Biochemist: The target is a bacterial DUF7768 domain-containing protein. Its sequence: MKLTVIESPYAGDIKKNIEYAKKCVLDCLRRGEAPYASHLFFTQDGLLDDTVPEQRKQGMEAGFAWGEKGAQRAVYIDRGLSSGMMAGIAEAVERGQKVVFRSIEGRDVAEYECLYRTANWTTCEVEHEEALFV

The starting minibinder: QEFEEDDDELLKILLKEAKSPSSSPEDIEKFLKALKSIPDGNRPRNKKLYKKVFIILLKKLDKRHKEKQ

Computed backbone of the complex, before any changes:
């Protein structure tokens, strides 16, 4: 079972973004993955307040630390890529963590995946890995 | 050094063009083609520049998808 770190928006229309994030968690579960959504966890009442800049930073840093353990980072694109999501994607790339792009609304993710593969890896390592599994 | 310096200049030019206010989301295919032309052997040296270009292009792609809404 893959540990999957979810990237989806939170700030802005928080209520709609939470409902969207829950759908992303369910999508990971349907795929047989172990999902983690730090913005759903840390923003519960009595924990961190995402509207306070220092607390937002603390939550993001804690989420990055948990994200190190994830087998992959799943970016859900349907509501756009927020600044927090961009930070999480940058962190994943910096650490060499696999990034996948997804939509639960049937949107085309091919351009995102093409950009990711072109910009972040030499194709040589990916091609050798695929050939080994043929 | 000279071999590696030439590849850095290509990445620096790409980064500058991607940051330009005159560049549009439609230019993403142009930038992808340019990135593919850089030799694989430069991956470790140019890792930070590749990441910067990736993040900028990802923002442009997201803007293009929003505009299709």
């Amino acid at each position: 079972m893959k540990l999957t770190v979810i990237e989806s928006p939170y700030a802005g229309d928080i209520k709609k973004n939470i409902e969207y994030a829950k759908k992303c968690v369910l999508d990971c579960l349907r795929r047989g993955e172990a999902p983690y959504a730090s913005h759903l966890f840390f923003t519960q009442d009595g924990l961190l307040d995402d509207t306070v800049p220092e607390q937002r930073k603390q939550g993001m840093e804690a989420g990055f630390a948990w994200g190190e353990k994830g087998a992959q980072r799943a970016v859900y694109i349907d509501r756009g890529l927020s600044s927090g999501m961009m930070a999480g994607i940058a962190e994943a790339v910096e650490r060499g963590q696999k990034v996948v792009f997804r939509s639960i609304e049937g949107r085309d993710v091919a351009e995102y995946e093409c950009l990711y593969r072109t910009a972040n890896w030499t194709t040589c390592e990916v091609e050798h890995e695929e050939a080994l599994f043929v | 050094q000279e071999f590696e310096e030439d590849d850095d200049e290509l990445l620096k030019i790409l980064l500058k063009e991607a940051k330009s206010p005159s560049s549009s989301p439609e230019d993403i295919e142009k930038f992808l083609k340019a990135l593919k032309s850089i030799p694989d052997g430069n991956r470790p040296r140019n890792k930070k520049l590749y990441k910067k270009v990736f993040i900028i292009l990802l923002k442009k792609l997201d803007k293009r998808h929003k505009e299709k809404q």

Structural biologist: Every structure and outcome here is computed by a prediction model, not measured.

Biochemist: The binder's Leu61, in helix 3, rests against the target's Glu111 and Tyr112. Is L61H likely to gain or lose affinity?

Structural biologist: Likely to lose a great deal. The model can no longer place the binder with confidence. A polar ring is probably a poor substitute for leucine's greasy surface against that tyrosine.

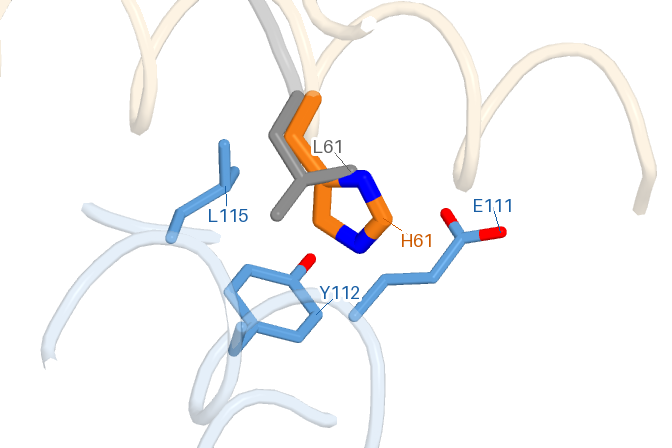
L61H near the target's Glu111, Tyr112 and Leu115, with the old side chain gray, the new one orange and target residues blue. Only one of the repeated predictions is pictured each time, with dashes for its possible hydrogen bonds; a bond that most other predictions lack is treated as absent in the text.

Biochemist: Leu32, in binder helix 2, touches the target's Leu115 and Thr118. With only L32M, would binding remain the same?

Structural biologist: Yes, predicted binding is about the same. Methionine keeps Leu115 and trades Thr118 for Cys114, apparently one hydrophobic contact for another. Leucine stays.

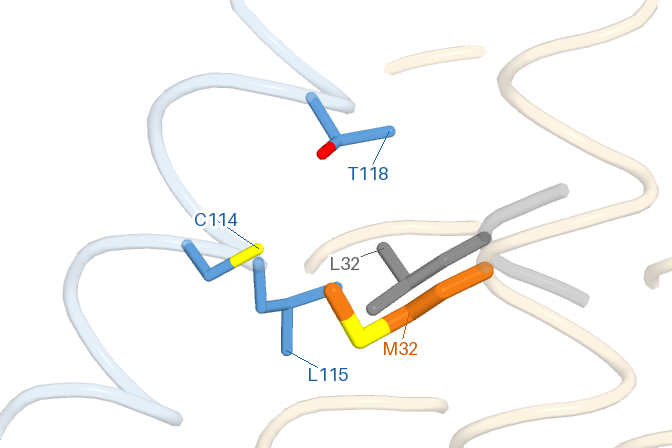
L32M beside the target's Cys114, Leu115 and Thr118.

Biochemist: Next come D27K, H65R and K66M. The binder's Asp27 has no steady contact, while in helix 3 His65 meets the target's Tyr112 and Lys66 grazes Gly80. True or false: this design binds less well than the starting one.

Structural biologist: False; it is predicted to bind better and becomes the best design so far. The pose shifts. Arg65 reaches the target's Ile77 as well as Tyr112, despite the like-charged Arg107 nearby, and Met66 lies against Arg79 and Gly80. Lys27 makes no steady contact. Fuller coverage of that target loop may help, but no single mutation can take the credit.

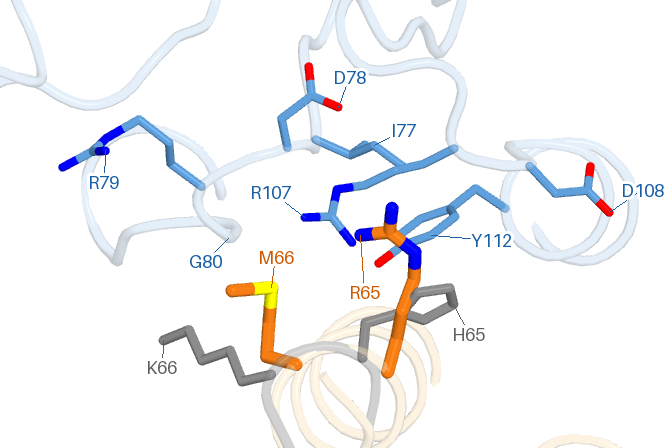
H65R and K66M by the target's Ile77, Arg79, Gly80, Arg107 and Tyr112.

Biochemist: The binder's Arg64, in helix 3, forms a salt bridge with the target's Glu111. Is R64K likely to gain or lose affinity?

Structural biologist: Likely neither; affinity probably holds. Lysine keeps the charge but finds no steady partner, suggesting the bridge contributes little. Arginine is retained.

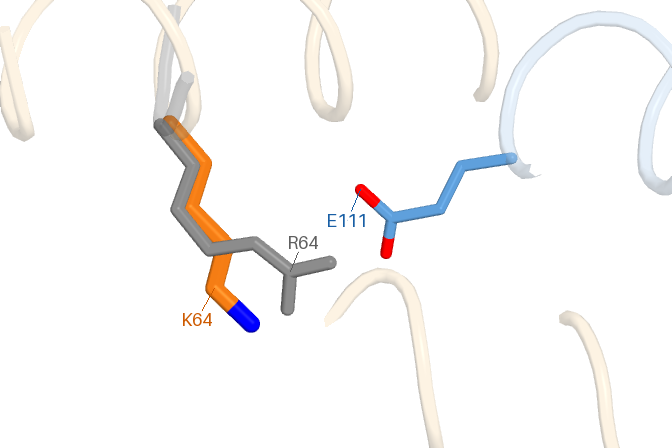
R64K near the target's Glu111.

Biochemist: Tyr50, in the same binder helix, leans on the target's Trp121. Would Y50I alone leave binding unchanged?

Structural biologist: Yes, roughly, in the prediction. Isoleucine touches both Trp121 and Ala119, while the binder's Leu32 loses contacts. An aromatic ring seems unnecessary here, but the mutation isn't kept.

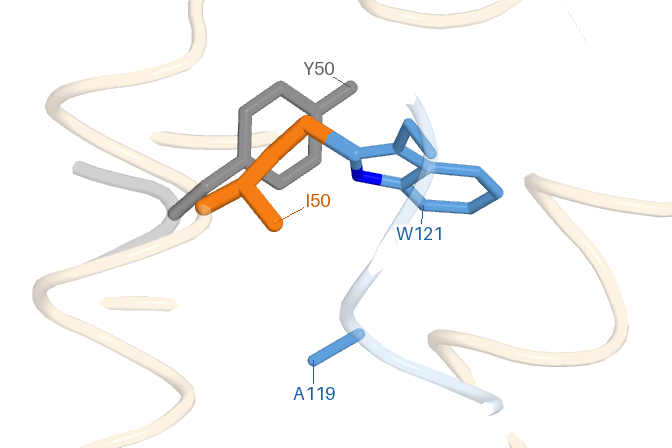
Y50I with the target's Ala119 and Trp121.

Biochemist: Now E26Q, K36R and L57V. In binder helix 2, Glu26 sits near the target's like-charged Glu111 and Lys36 touches Trp121; in helix 3, Leu57 touches Leu115. True or false: binding falls below the best design so far.

Structural biologist: True, it is predicted to bind less well, so all are dropped. The pose shifts: Gln26 has no steady contact, Arg36 meets the target's Thr118, and the smaller Val57 still reaches Leu115. This design cannot separate their effects.

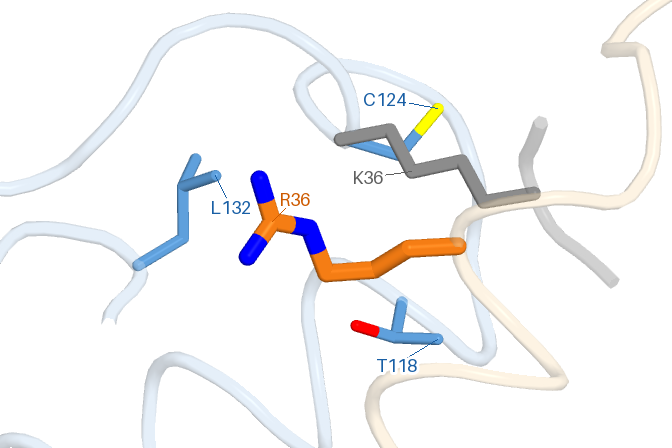
K36R near the target's Thr118, Cys124 and Leu132, with the old binder laid onto the new pose.

Biochemist: The binder's Asp62, in helix 3, nestles against the target's Gly80, Leu81 and Tyr112, hydrogen-bonding to Tyr112 and the Leu81 backbone. Does D62W gain or lose affinity?

Structural biologist: It likely loses heavily, and no reliable pose emerges. Tryptophan cannot accept hydrogen bonds as a carboxylate does, and its bulk probably crowds the loop.

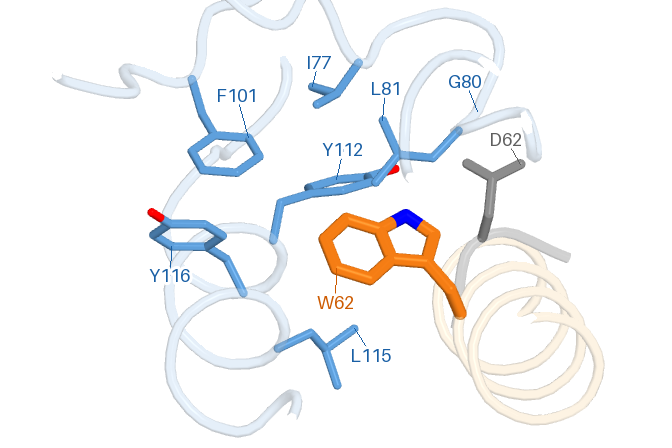
D62W among the target's Gly80, Leu81 and Tyr112.

Biochemist: Back to the binder's Glu26, near the target's Glu111. If E26Q were the only difference, would binding remain the same?

Structural biologist: No, it is predicted to decrease, so glutamate stays. Gln26 has no steady contact, and the binder's Leu32 slips off the target's Thr118. Removing a like charge ought to help, and the contacts don't really explain the loss. This mutation could account for the earlier triple's decline.

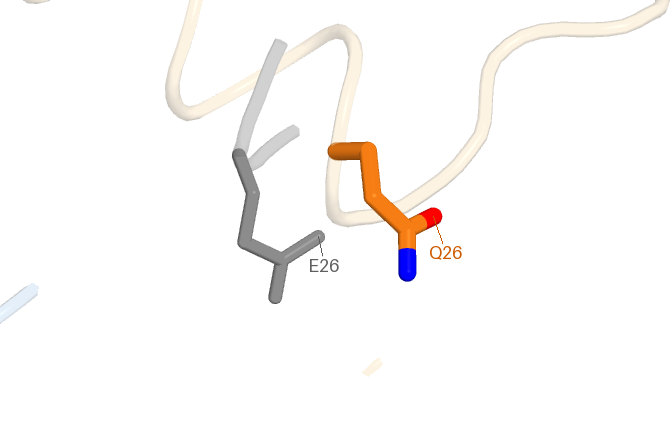
E26Q with the old binder laid onto the new pose and no target residue close enough to draw.

Biochemist: The binder's Lys51, in helix 3, makes a salt bridge with the target's Glu94. True or false: K51H weakens binding.

Structural biologist: False; predicted binding improves, making this the best design so far. Histidine gives up the bridge and settles against the target's Val93. A compact ring on a hydrophobic side chain may be worth more than an ion pair competing with water.

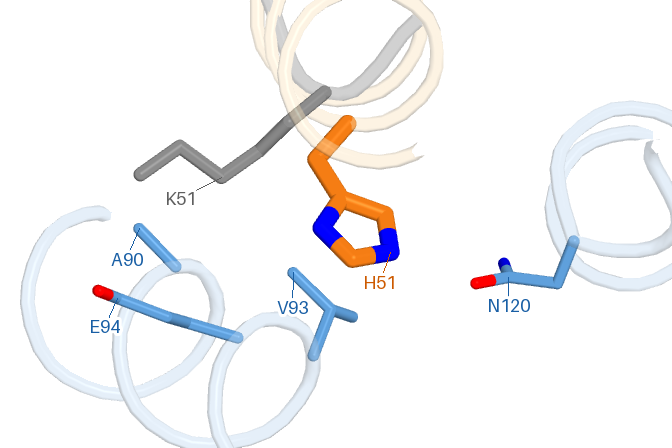
K51H beside the target's Ala90, Val93 and Glu94.

Biochemist: The binder's Leu57 still touches the target's Leu115. Is L57I likely to gain or lose affinity?

Structural biologist: Likely to gain, and it joins the best design so far. Isoleucine touches the same Leu115, so the contacts offer no explanation. Its different branching may simply fit more snugly.

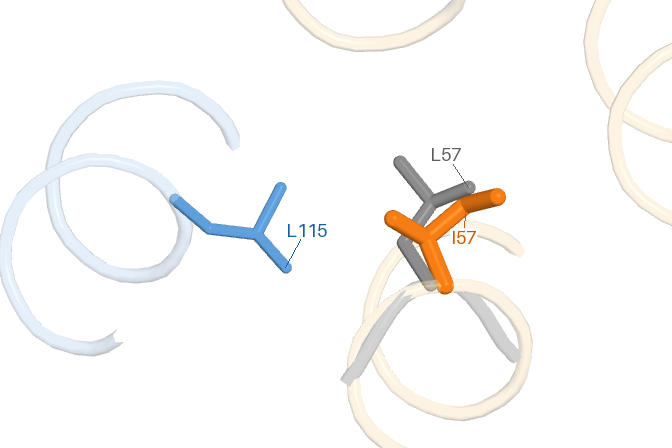
L57I against the target's Leu115.

Biochemist: Take A18L, L35F and K59Q. The binder's Ala18 in helix 1 and Leu35 in helix 2 have no steady contacts. Lys59, in helix 3, touches the target's Met86 and hydrogen-bonds to the Leu81 backbone. Would binding remain the same?

Structural biologist: No, it is predicted to fall sharply, and none is kept. Leu18 stays clear of the target, Phe35 reaches Thr118, and Gln59 only brushes Met86, without the hydrogen bond. The binder's Glu29 also loses its hold on Thr118. Those lost bonds may matter, though the cause isn't isolated.

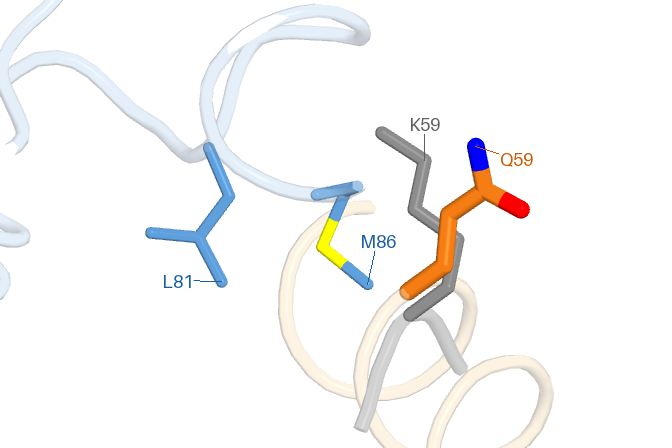
K59Q near the target's Leu81 and Met86.

Biochemist: Then R43W, F54V and D62Y. Arg43, in a binder loop, has no steady contact. Phe54, in helix 3, covers the target's Val93, Leu115, Tyr116 and Ala119, and Asp62 bonds to Leu81 and Tyr112. True or false: this design binds less well.

Structural biologist: True, far less well by prediction, with no trustworthy pose. Valine probably underfills the phenylalanine's site, and tyrosine at 62 recalls the bulky tryptophan. Either could be responsible, and R43W can't be cleared.

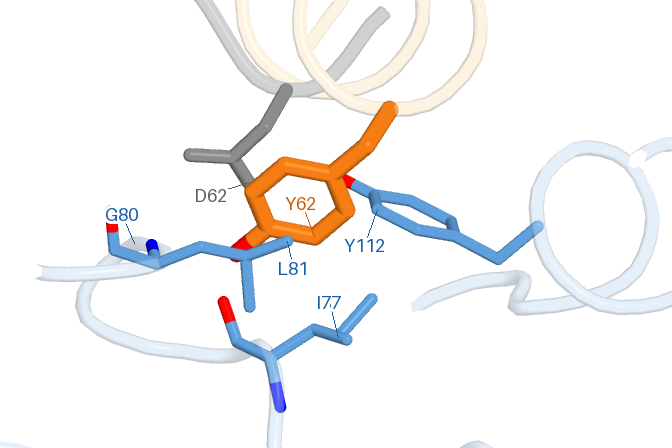
D62Y by the target's Gly80, Leu81 and Tyr112, with the variant laid onto the earlier design's pose.

Biochemist: What about K36H, F54V and I55W? The binder's Lys36 touches the target's Trp121, Phe54 covers that same patch, and Ile55 meets Met86, Ile89 and Ala90. Gain or loss?

Structural biologist: Likely a large loss, and the binder's placement is uncertain. Shrinking one hydrophobic residue while enlarging its neighbour plausibly spoils the fit to the target's helices. F54V is shared with the previous design, but never appears alone.

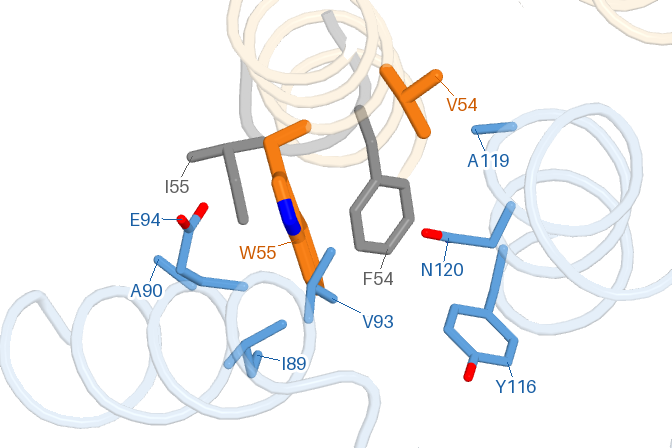
I55W and F54V near the target's Ile89, Ala90, Val93 and Tyr116, with the variant laid onto the earlier design's pose.

Biochemist: Consider L32D, I57T and R65F. The binder's Leu32 touches the target's Thr118 and Ala119, and Ile57 touches Leu115. Arg65 lies against Ile77 and Tyr112, near Arg107, hydrogen-bonding to Tyr112 and the Ile77 backbone. Would binding stay the same?

Structural biologist: No, it is expected to drop steeply, and the model settles on no convincing complex. Two hydrophobic side chains turn polar, and phenylalanine cannot supply arginine's hydrogen bonds. Any of these could contribute.

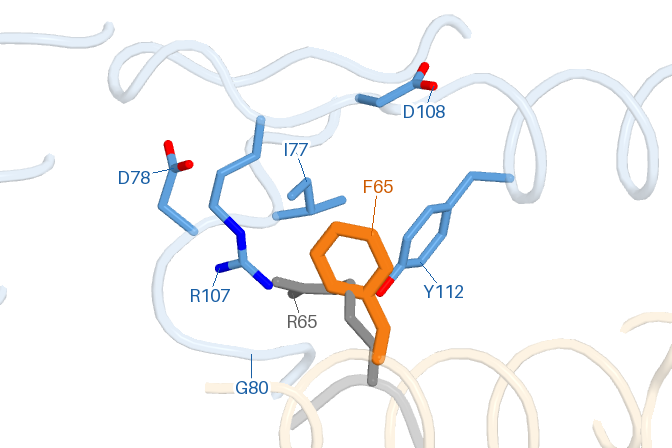
R65F near the target's Ile77, Arg107 and Tyr112.

Biochemist: Now E29Y, L32S and L58M. In binder helix 2, Glu29 touches the target's Cys114 and hydrogen-bonds to Thr118, while Leu32 meets Thr118 and Ala119. Leu58, in helix 3, sits among Leu81, Met86, Ile89, Phe101 and Tyr112. True or false: binding suffers.

Structural biologist: True; predicted binding is much weaker, so these are discarded. Tyr29 adds Leu115 but loses the hydrogen bond, Ser32 hardly reaches Thr118, and Met58 swaps Ile89 for Leu115. Methionine's tolerance at 32 suggests that position prefers a hydrophobe, but the blame may be shared.

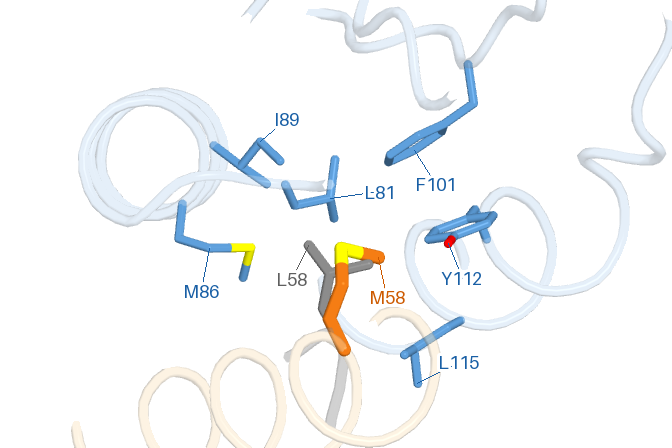
L58M among the target's Leu81, Met86, Ile89, Phe101, Tyr112 and Leu115.

Biochemist: The binder's Leu35 has no steady target contact. Is L35F alone likely to gain or lose affinity?

Structural biologist: Likely neither, and leucine stays. Phenylalanine makes no steady contact either. The earlier triple's loss therefore probably involves A18L or K59Q, alone or in combination.

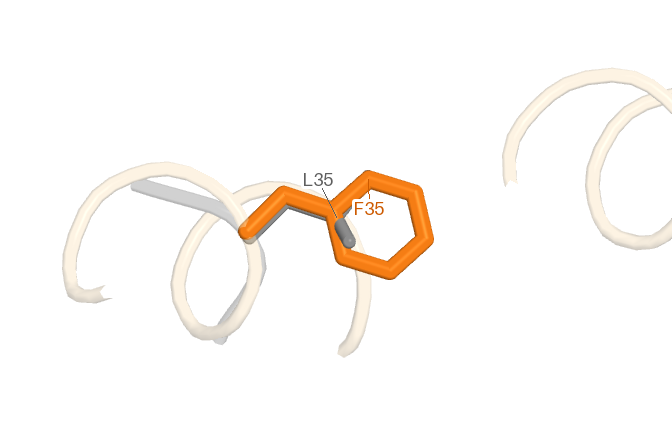
L35F, with no target residue close enough to draw.

Biochemist: Which design is best overall?

Structural biologist: The one carrying D27K, K51H, L57I, H65R and K66M, predicted to bind far better than the start, with a confidently modelled interface: QEFEEDDDELLKILLKEAKSPSSSPEKIEKFLKALKSIPDGNRPRNKKLYHKVFIIILKKLDKRRMEKQ

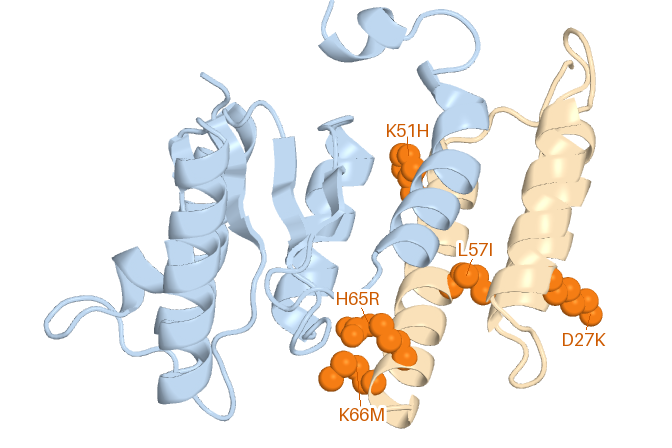
The final complex, with the target pale blue, the binder pale orange and side chains that differ from the start as orange spheres.

Biochemist: What does this target want from a binder?

Structural biologist: The predictions favor a hydrophobic face on binder helix 3: Phe54, Ile55, Ile57, Leu58 and Leu61, covering the target's Met86, Ile89, Val93, Tyr112 and Leu115. Beside it, histidine is preferred to lysine at 51. The target's loop from Ile77 to Leu81 offers backbone hydrogen bonds, met by the binder's Lys59, Asp62 and Arg65, with Met66 alongside. On binder helix 2, they favor keeping Glu26, Glu29 and a hydrophobe at 32, while positions 35, 50 and 64 tolerate the substitutions tried.

The clearest things to avoid are histidine at 61, a bulky aromatic at 62 and glutamine at 26. Shrinking Phe54 or making 32 polar also looks risky, though that evidence comes only from combined mutations.